The nanobody covered a patch on a type II toxin-antitoxin RelE/ParE family toxin from Nocardiopsis, made up of a helical face, a neighboring strand and the loops around them. The helical face mixed hydrophobic and acidic side chains, while the strand offered backbone groups for hydrogen bonding. All structures and changes in binding described here came from computation, and none was measured.

Target sequence: MYKVDFDDVAKEQLRELPEHLRPPLAALMDLLELQPWSGAPYNRARPDANIRVHSLGEESQCSVIYLIVDHLELVEILRIIWVD

Starting nanobody sequence: EVQLVESGGGLVQPGGSLRLSCAASGVTSEIVAMGWFRQAPGKGREFVATHLSYNGSSRTNYADSVKGRFTISRDNAGNSVYLQMNSLRAEDTAVYYCLFVTLVRSPFNTLYPYWGQGTQVTVSS

Numbering runs sequentially along each chain, without an antibody numbering scheme. At the start, CDR2 and nearby framework residues lay against the helical face, and CDR3 ran along the strand. Each trial was built on and compared with the best design so far, called the template.

Trial 1 was Tyr54Arg in CDR2, where the tyrosine rested against the target's Leu31, Gln35 and Ser38. Computed binding went down sharply. The variant could not be placed reliably, so its contacts were unknown, but a flexible, charged chain was probably a poor substitute for a ring covering a leucine.

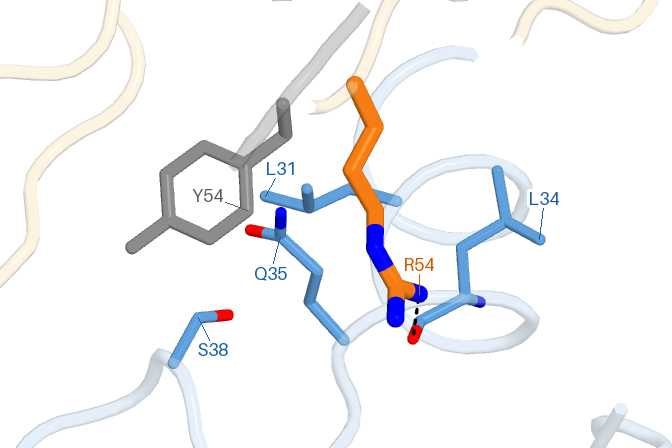
Tyr54Arg near target Leu31, Leu34, Gln35 and Ser38, with the old side chain gray, the new one orange and the target's residues blue. In every panel, a dashed line is a polar contact in that particular model; the text goes by what most predictions agree on, which may be fewer bonds.

Trial 2, Leu103Thr, changed a CDR3 residue that only grazed the target's His54. The calculation strongly disfavored it. No dependable binding mode emerged, and so faint a contact did not explain the result. The leucine may have helped support the loop itself.

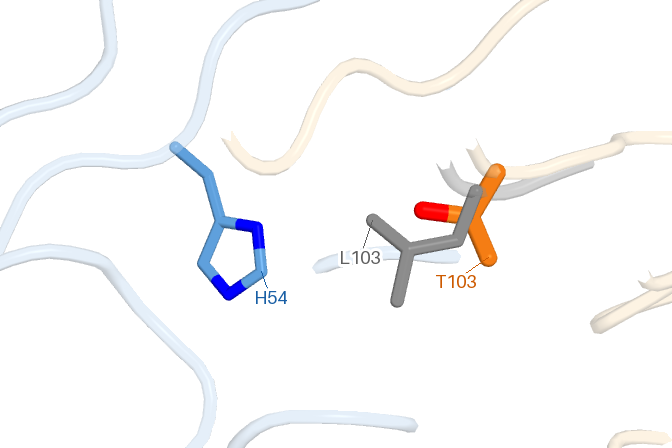
Leu103Thr beside target His54.

In trial 3 the edit was Thr110Asn, at a CDR3 position lying against the target's Ser55 and Leu56. The result was a large predicted gain, and Asn110 entered the template. The asparagine hydrogen-bonded to target Ser55 and Ser60 and to the backbone of Gly57. Its amide, which reaches farther than a threonine hydroxyl and both donates and accepts hydrogen bonds, seemed well matched to this polar stretch.

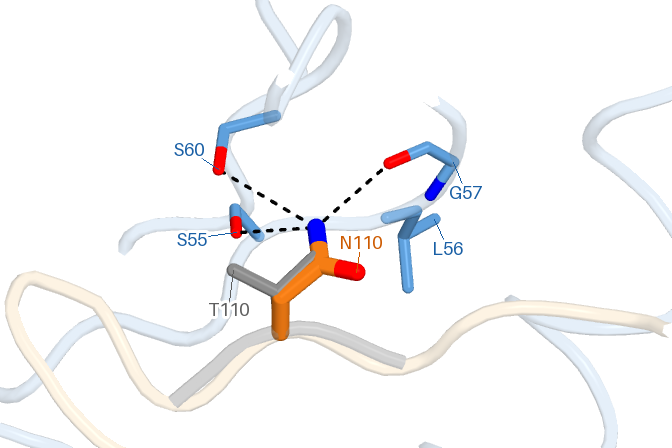
Thr110Asn among target Ser55, Leu56, Gly57 and Ser60.

Trial 4 made Tyr112Gln in CDR3, replacing a ring that leaned on the target's Gly57 and Glu58. This ranked better and was carried forward. The glutamine stayed against Glu58, and elsewhere the binder's Arg59 gained a salt bridge to target Asp30. A flexible polar residue may have suited the acidic loop better, though the distant salt bridge could also have contributed.

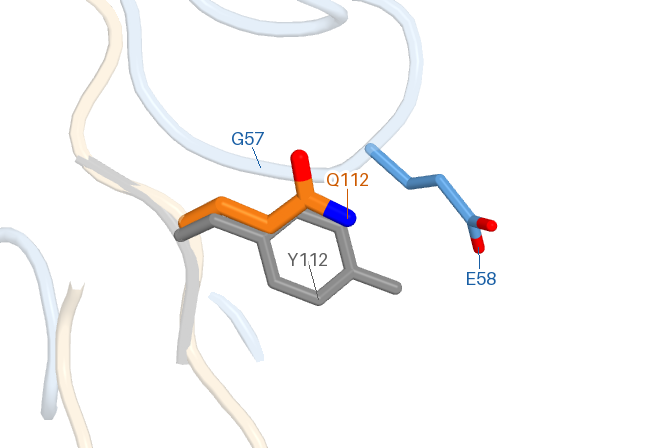
Tyr112Gln next to target Gly57 and Glu58.

Trial 5 tried Tyr54Leu on the CDR2 ring that covered target Leu31, Gln35 and Ser38. The variant scored far below the template. Its position on the target was uncertain, but the outcome suggested that hydrophobicity alone could not replace the tyrosine's shape or hydroxyl.

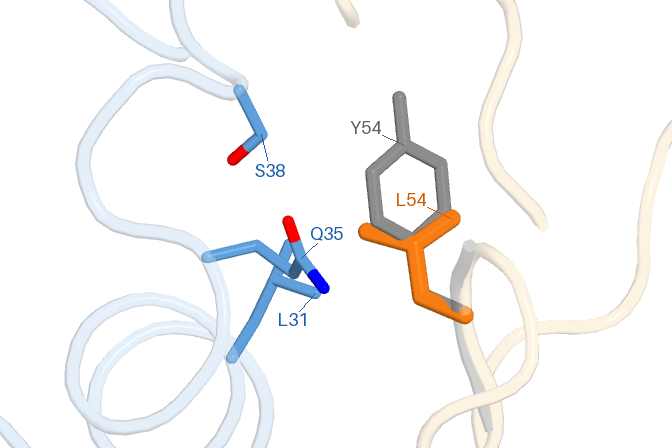
Tyr54Leu with target Leu31, Gln35 and Ser38.

Trial 6 was Leu111Phe. This CDR3 leucine nestled against the target's Leu28 and Leu56, while its backbone hydrogen-bonded to the backbones of Ser55 and Gly57. Computed binding fell steeply, and no trustworthy complex was obtained. A larger, rigid ring plausibly crowded the space between helix and strand, which could have disturbed the backbone pairing too.

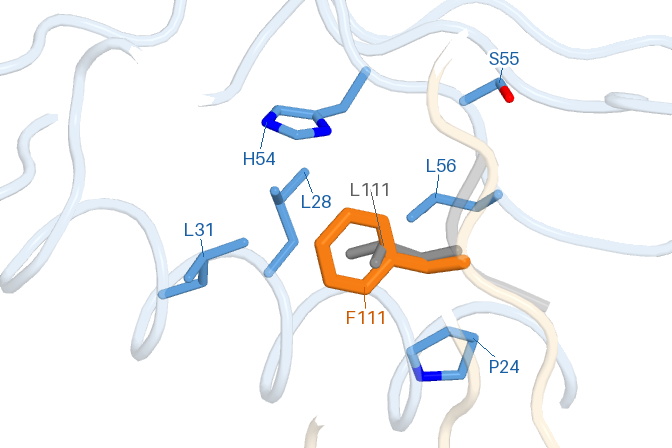
Leu111Phe amid target Pro24, Leu28, Leu31, His54, Ser55 and Leu56.

Pro113Phe, in trial 7, replaced a CDR3 proline that sat against the target's Pro24. It ranked far worse, with no reliable placement to inspect. The edit both added bulk and removed proline's restraint on the backbone, and either might have unsettled the loop.

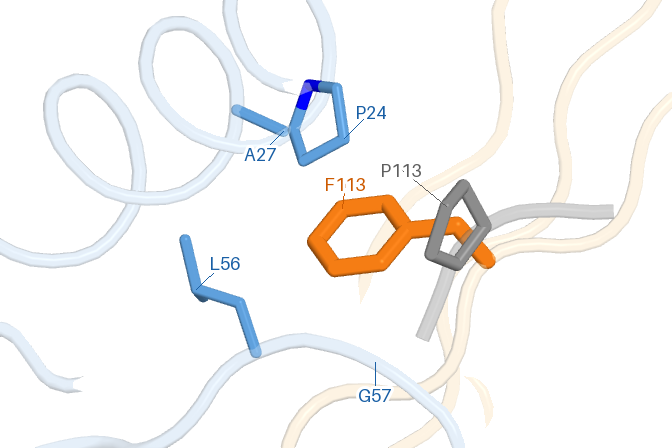
Pro113Phe near target Pro24, Ala27, Leu56 and Gly57.

Trial 8 introduced Phe108Val in CDR3, where the phenylalanine's contact was a backbone hydrogen bond with the backbone of target Ser55. A large predicted loss followed. The valine touched target Val53, His54 and Ser55 but lacked that bond. The binder's Asn109 paired with the Ser55 backbone instead and lost contact with target Ala40. The small branched side chain apparently changed how the loop sat on the strand.

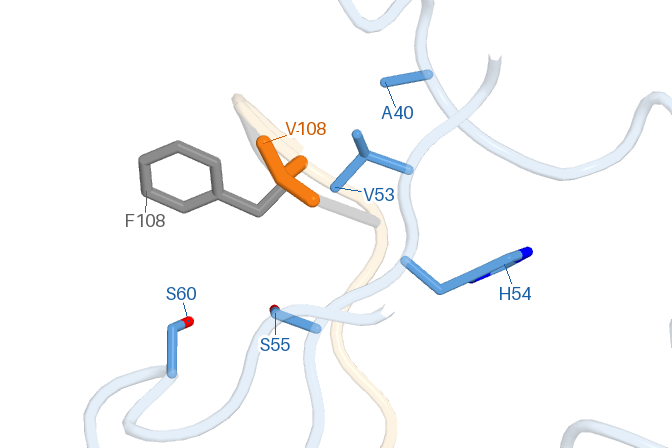
Phe108Val with target Ala40, Val53, His54, Ser55 and Ser60.

Trial 9 reversed a charge in CDR2 with Arg59Glu. The arginine had touched the target's Met1 and Glu33 and formed salt bridges with Asp30 and Glu33. The edit was heavily disfavored by the calculation. No convincing pose remained, but repulsion was the likely cause, since a carboxylate would have faced acidic partners.

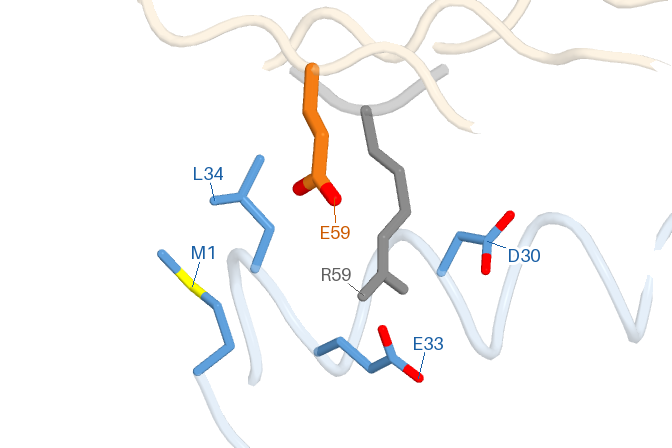
Arg59Glu with target Met1, Asp30, Glu33 and Leu34.

Trial 10 combined Ser57Val/Arg59Asn in CDR2. In the template, the serine touched target Leu34 and hydrogen-bonded to Gln35, while the arginine bridged Asp30 and Glu33. The pair scored far below the template. Both new residues, along with the binder's Leu52, touched Leu34, but the hydrogen bond and salt bridges were gone. Extra contact with a leucine apparently could not repay those polar losses, though the blame could not be divided between the edits.

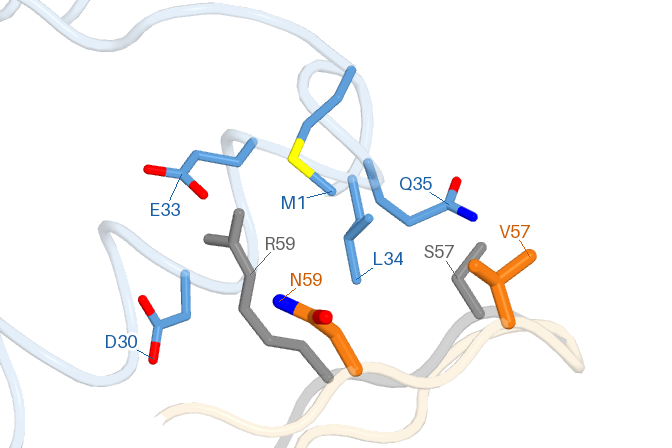
Ser57Val/Arg59Asn with target Met1, Asp30, Glu33, Leu34 and Gln35.

Trial 11 was Pro107Ala, at a CDR3 position that just brushed the target's Ala40 and Arg44. Computed binding went down. The alanine made similarly faint contact with target Ala40, Pro41 and Val53, so the contacts explained little. The proline perhaps helped hold the loop in shape ahead of the strand pairing.

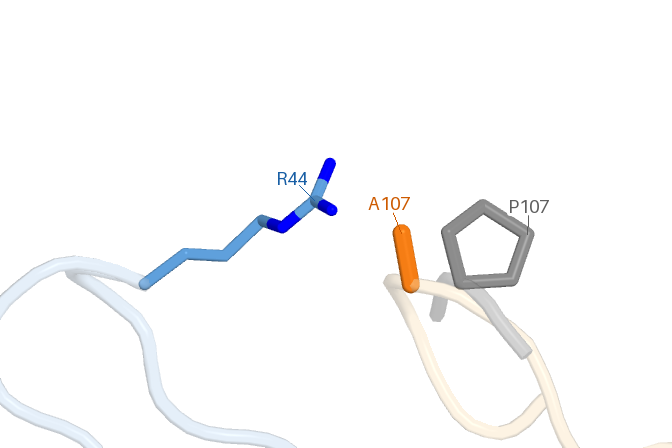
Pro107Ala beside target Arg44.

Trial 12 joined Tyr54Arg/Phe108Ala, replacing the ring over target Leu31, Gln35 and Ser38 and the residue whose backbone paired with Ser55. The combination ranked far worse and could not be positioned with confidence. Tyr54Arg had already caused a large predicted loss alone, so this revealed little about alanine at binder position 108.

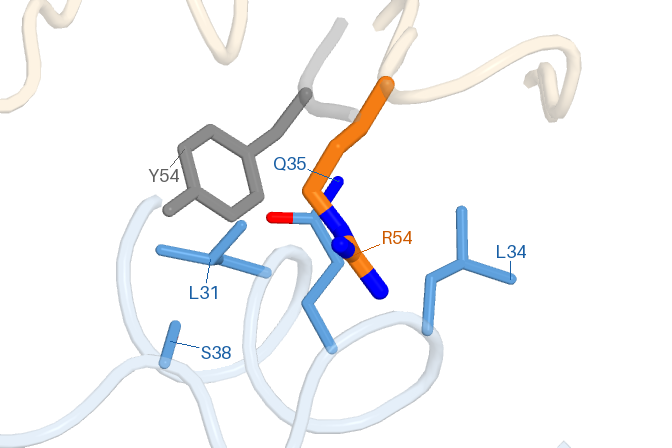
Tyr54Arg with target Leu31, Leu34, Gln35 and Ser38.

Trial 13 paired Val101Ile/Phe108Tyr in CDR3. The valine had touched target Ala27, and the phenylalanine had its backbone bond to Ser55. The calculation favored the pair, and both edits joined the template. Ile101 now met target Pro24, while Tyr108 kept the backbone bond and added contact with Val53. The binder's Asn110 also settled against target Leu56 and Ser60, and its Pro113 against Gly57. Slightly larger side chains of similar character may have seated the loop more snugly, but neither edit was tested alone.

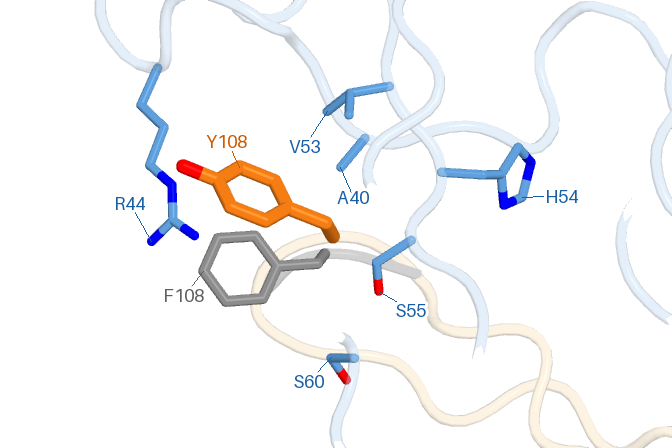
Phe108Tyr with target Ala40, Arg44, Val53, His54, Ser55 and Ser60.

Trial 14 applied Tyr54Leu to the updated template, whose tyrosine still covered target Leu31, Gln35 and Ser38. Computed binding dropped sharply. The leucine reached Leu31 and Gln35 but not Ser38, and the binder's Asn110 lost its close fit with target Leu56 and Ser60. The shorter side chain seemed unable to span the site, with effects that may have spread to CDR3.

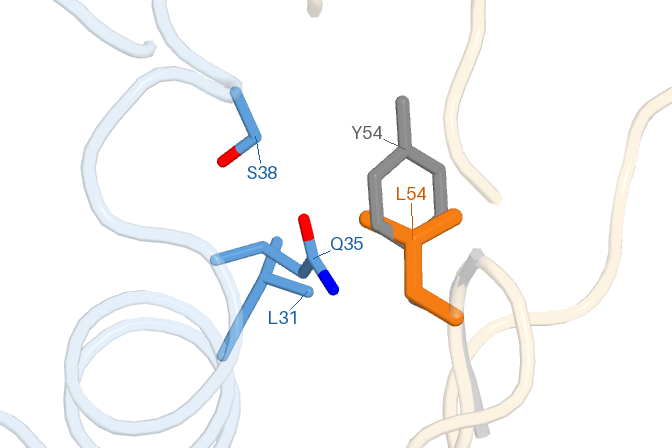
Tyr54Leu on the updated template, with target Leu31, Gln35 and Ser38.

Trial 15 was Tyr54Gln/Leu111Tyr, changing both the ring over target Leu31, Gln35 and Ser38 and the leucine tucked against Leu28 and Leu56. This brought a large predicted loss and left the binding mode unresolved. Either edit could have been responsible, since removing the ring at binder position 54 and adding one at 111 had each been disfavored separately with other residues.

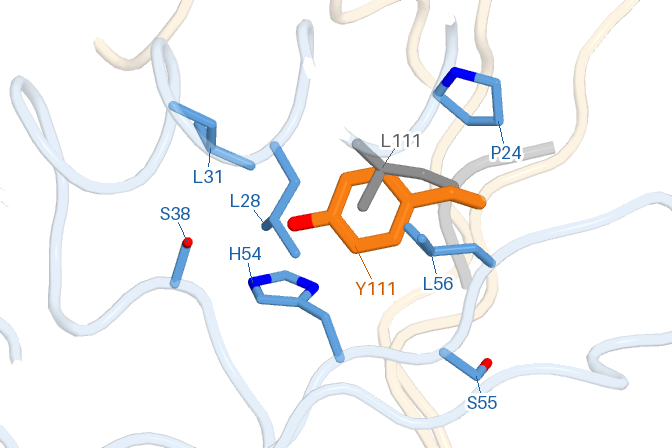
Leu111Tyr laid onto the earlier design's pose, with target Pro24, Leu28, Leu31, Ser38, His54, Ser55 and Leu56.

Trial 16 made Asn55His in CDR2, where the asparagine only skimmed target Gln35. Computed binding was essentially unchanged, and the template was kept. The histidine formed a hydrogen bond to Gln35 through its backbone, which suggested that the side chain at this edge position mattered little.

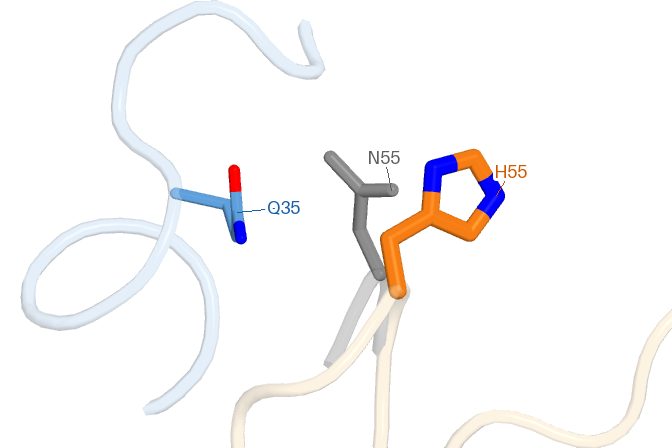
Asn55His beside target Gln35.

The best design was the one from trial 13, carrying Val101Ile/Phe108Tyr/Thr110Asn/Tyr112Gln. Its computed binding ranked far better than that of the starting nanobody, and its interface was predicted with confidence.

Final nanobody sequence: EVQLVESGGGLVQPGGSLRLSCAASGVTSEIVAMGWFRQAPGKGREFVATHLSYNGSSRTNYADSVKGRFTISRDNAGNSVYLQMNSLRAEDTAVYYCLFITLVRSPYNNLQPYWGQGTQVTVSS

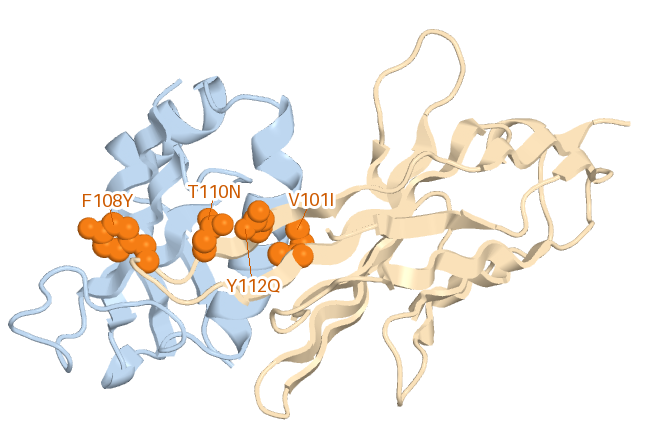
The whole final complex, with the target pale blue, the binder pale orange and the side chains that differ from the start shown as orange spheres.

Along the target's strand, the predictions favored a CDR3 that paired its backbone with Ser55 and Gly57. The preferred binder side chains were an aromatic at 108, an asparagine at 110 to hydrogen-bond with target Ser55 and Ser60, a leucine at 111 against target Leu28 and Leu56, and a glutamine at 112 beside target Glu58. Isoleucine at 101 was favored in company with Tyr108.

On the helical face, the predictions favored the binder's Tyr54 across target Leu31, Gln35 and Ser38, and its positively charged Arg59 facing target Asp30 and Glu33. The binder's Phe37, Leu52, Asn61, Asn109 and Trp115 also made contacts but were never varied. The changes to avoid, by these predictions, were losing the ring at binder position 54, shrinking 108 to valine, putting a ring at 111 or an acid at 59, and the replacements tried for Leu103, Pro107 and Pro113, which may have mattered more for loop shape than for direct contact.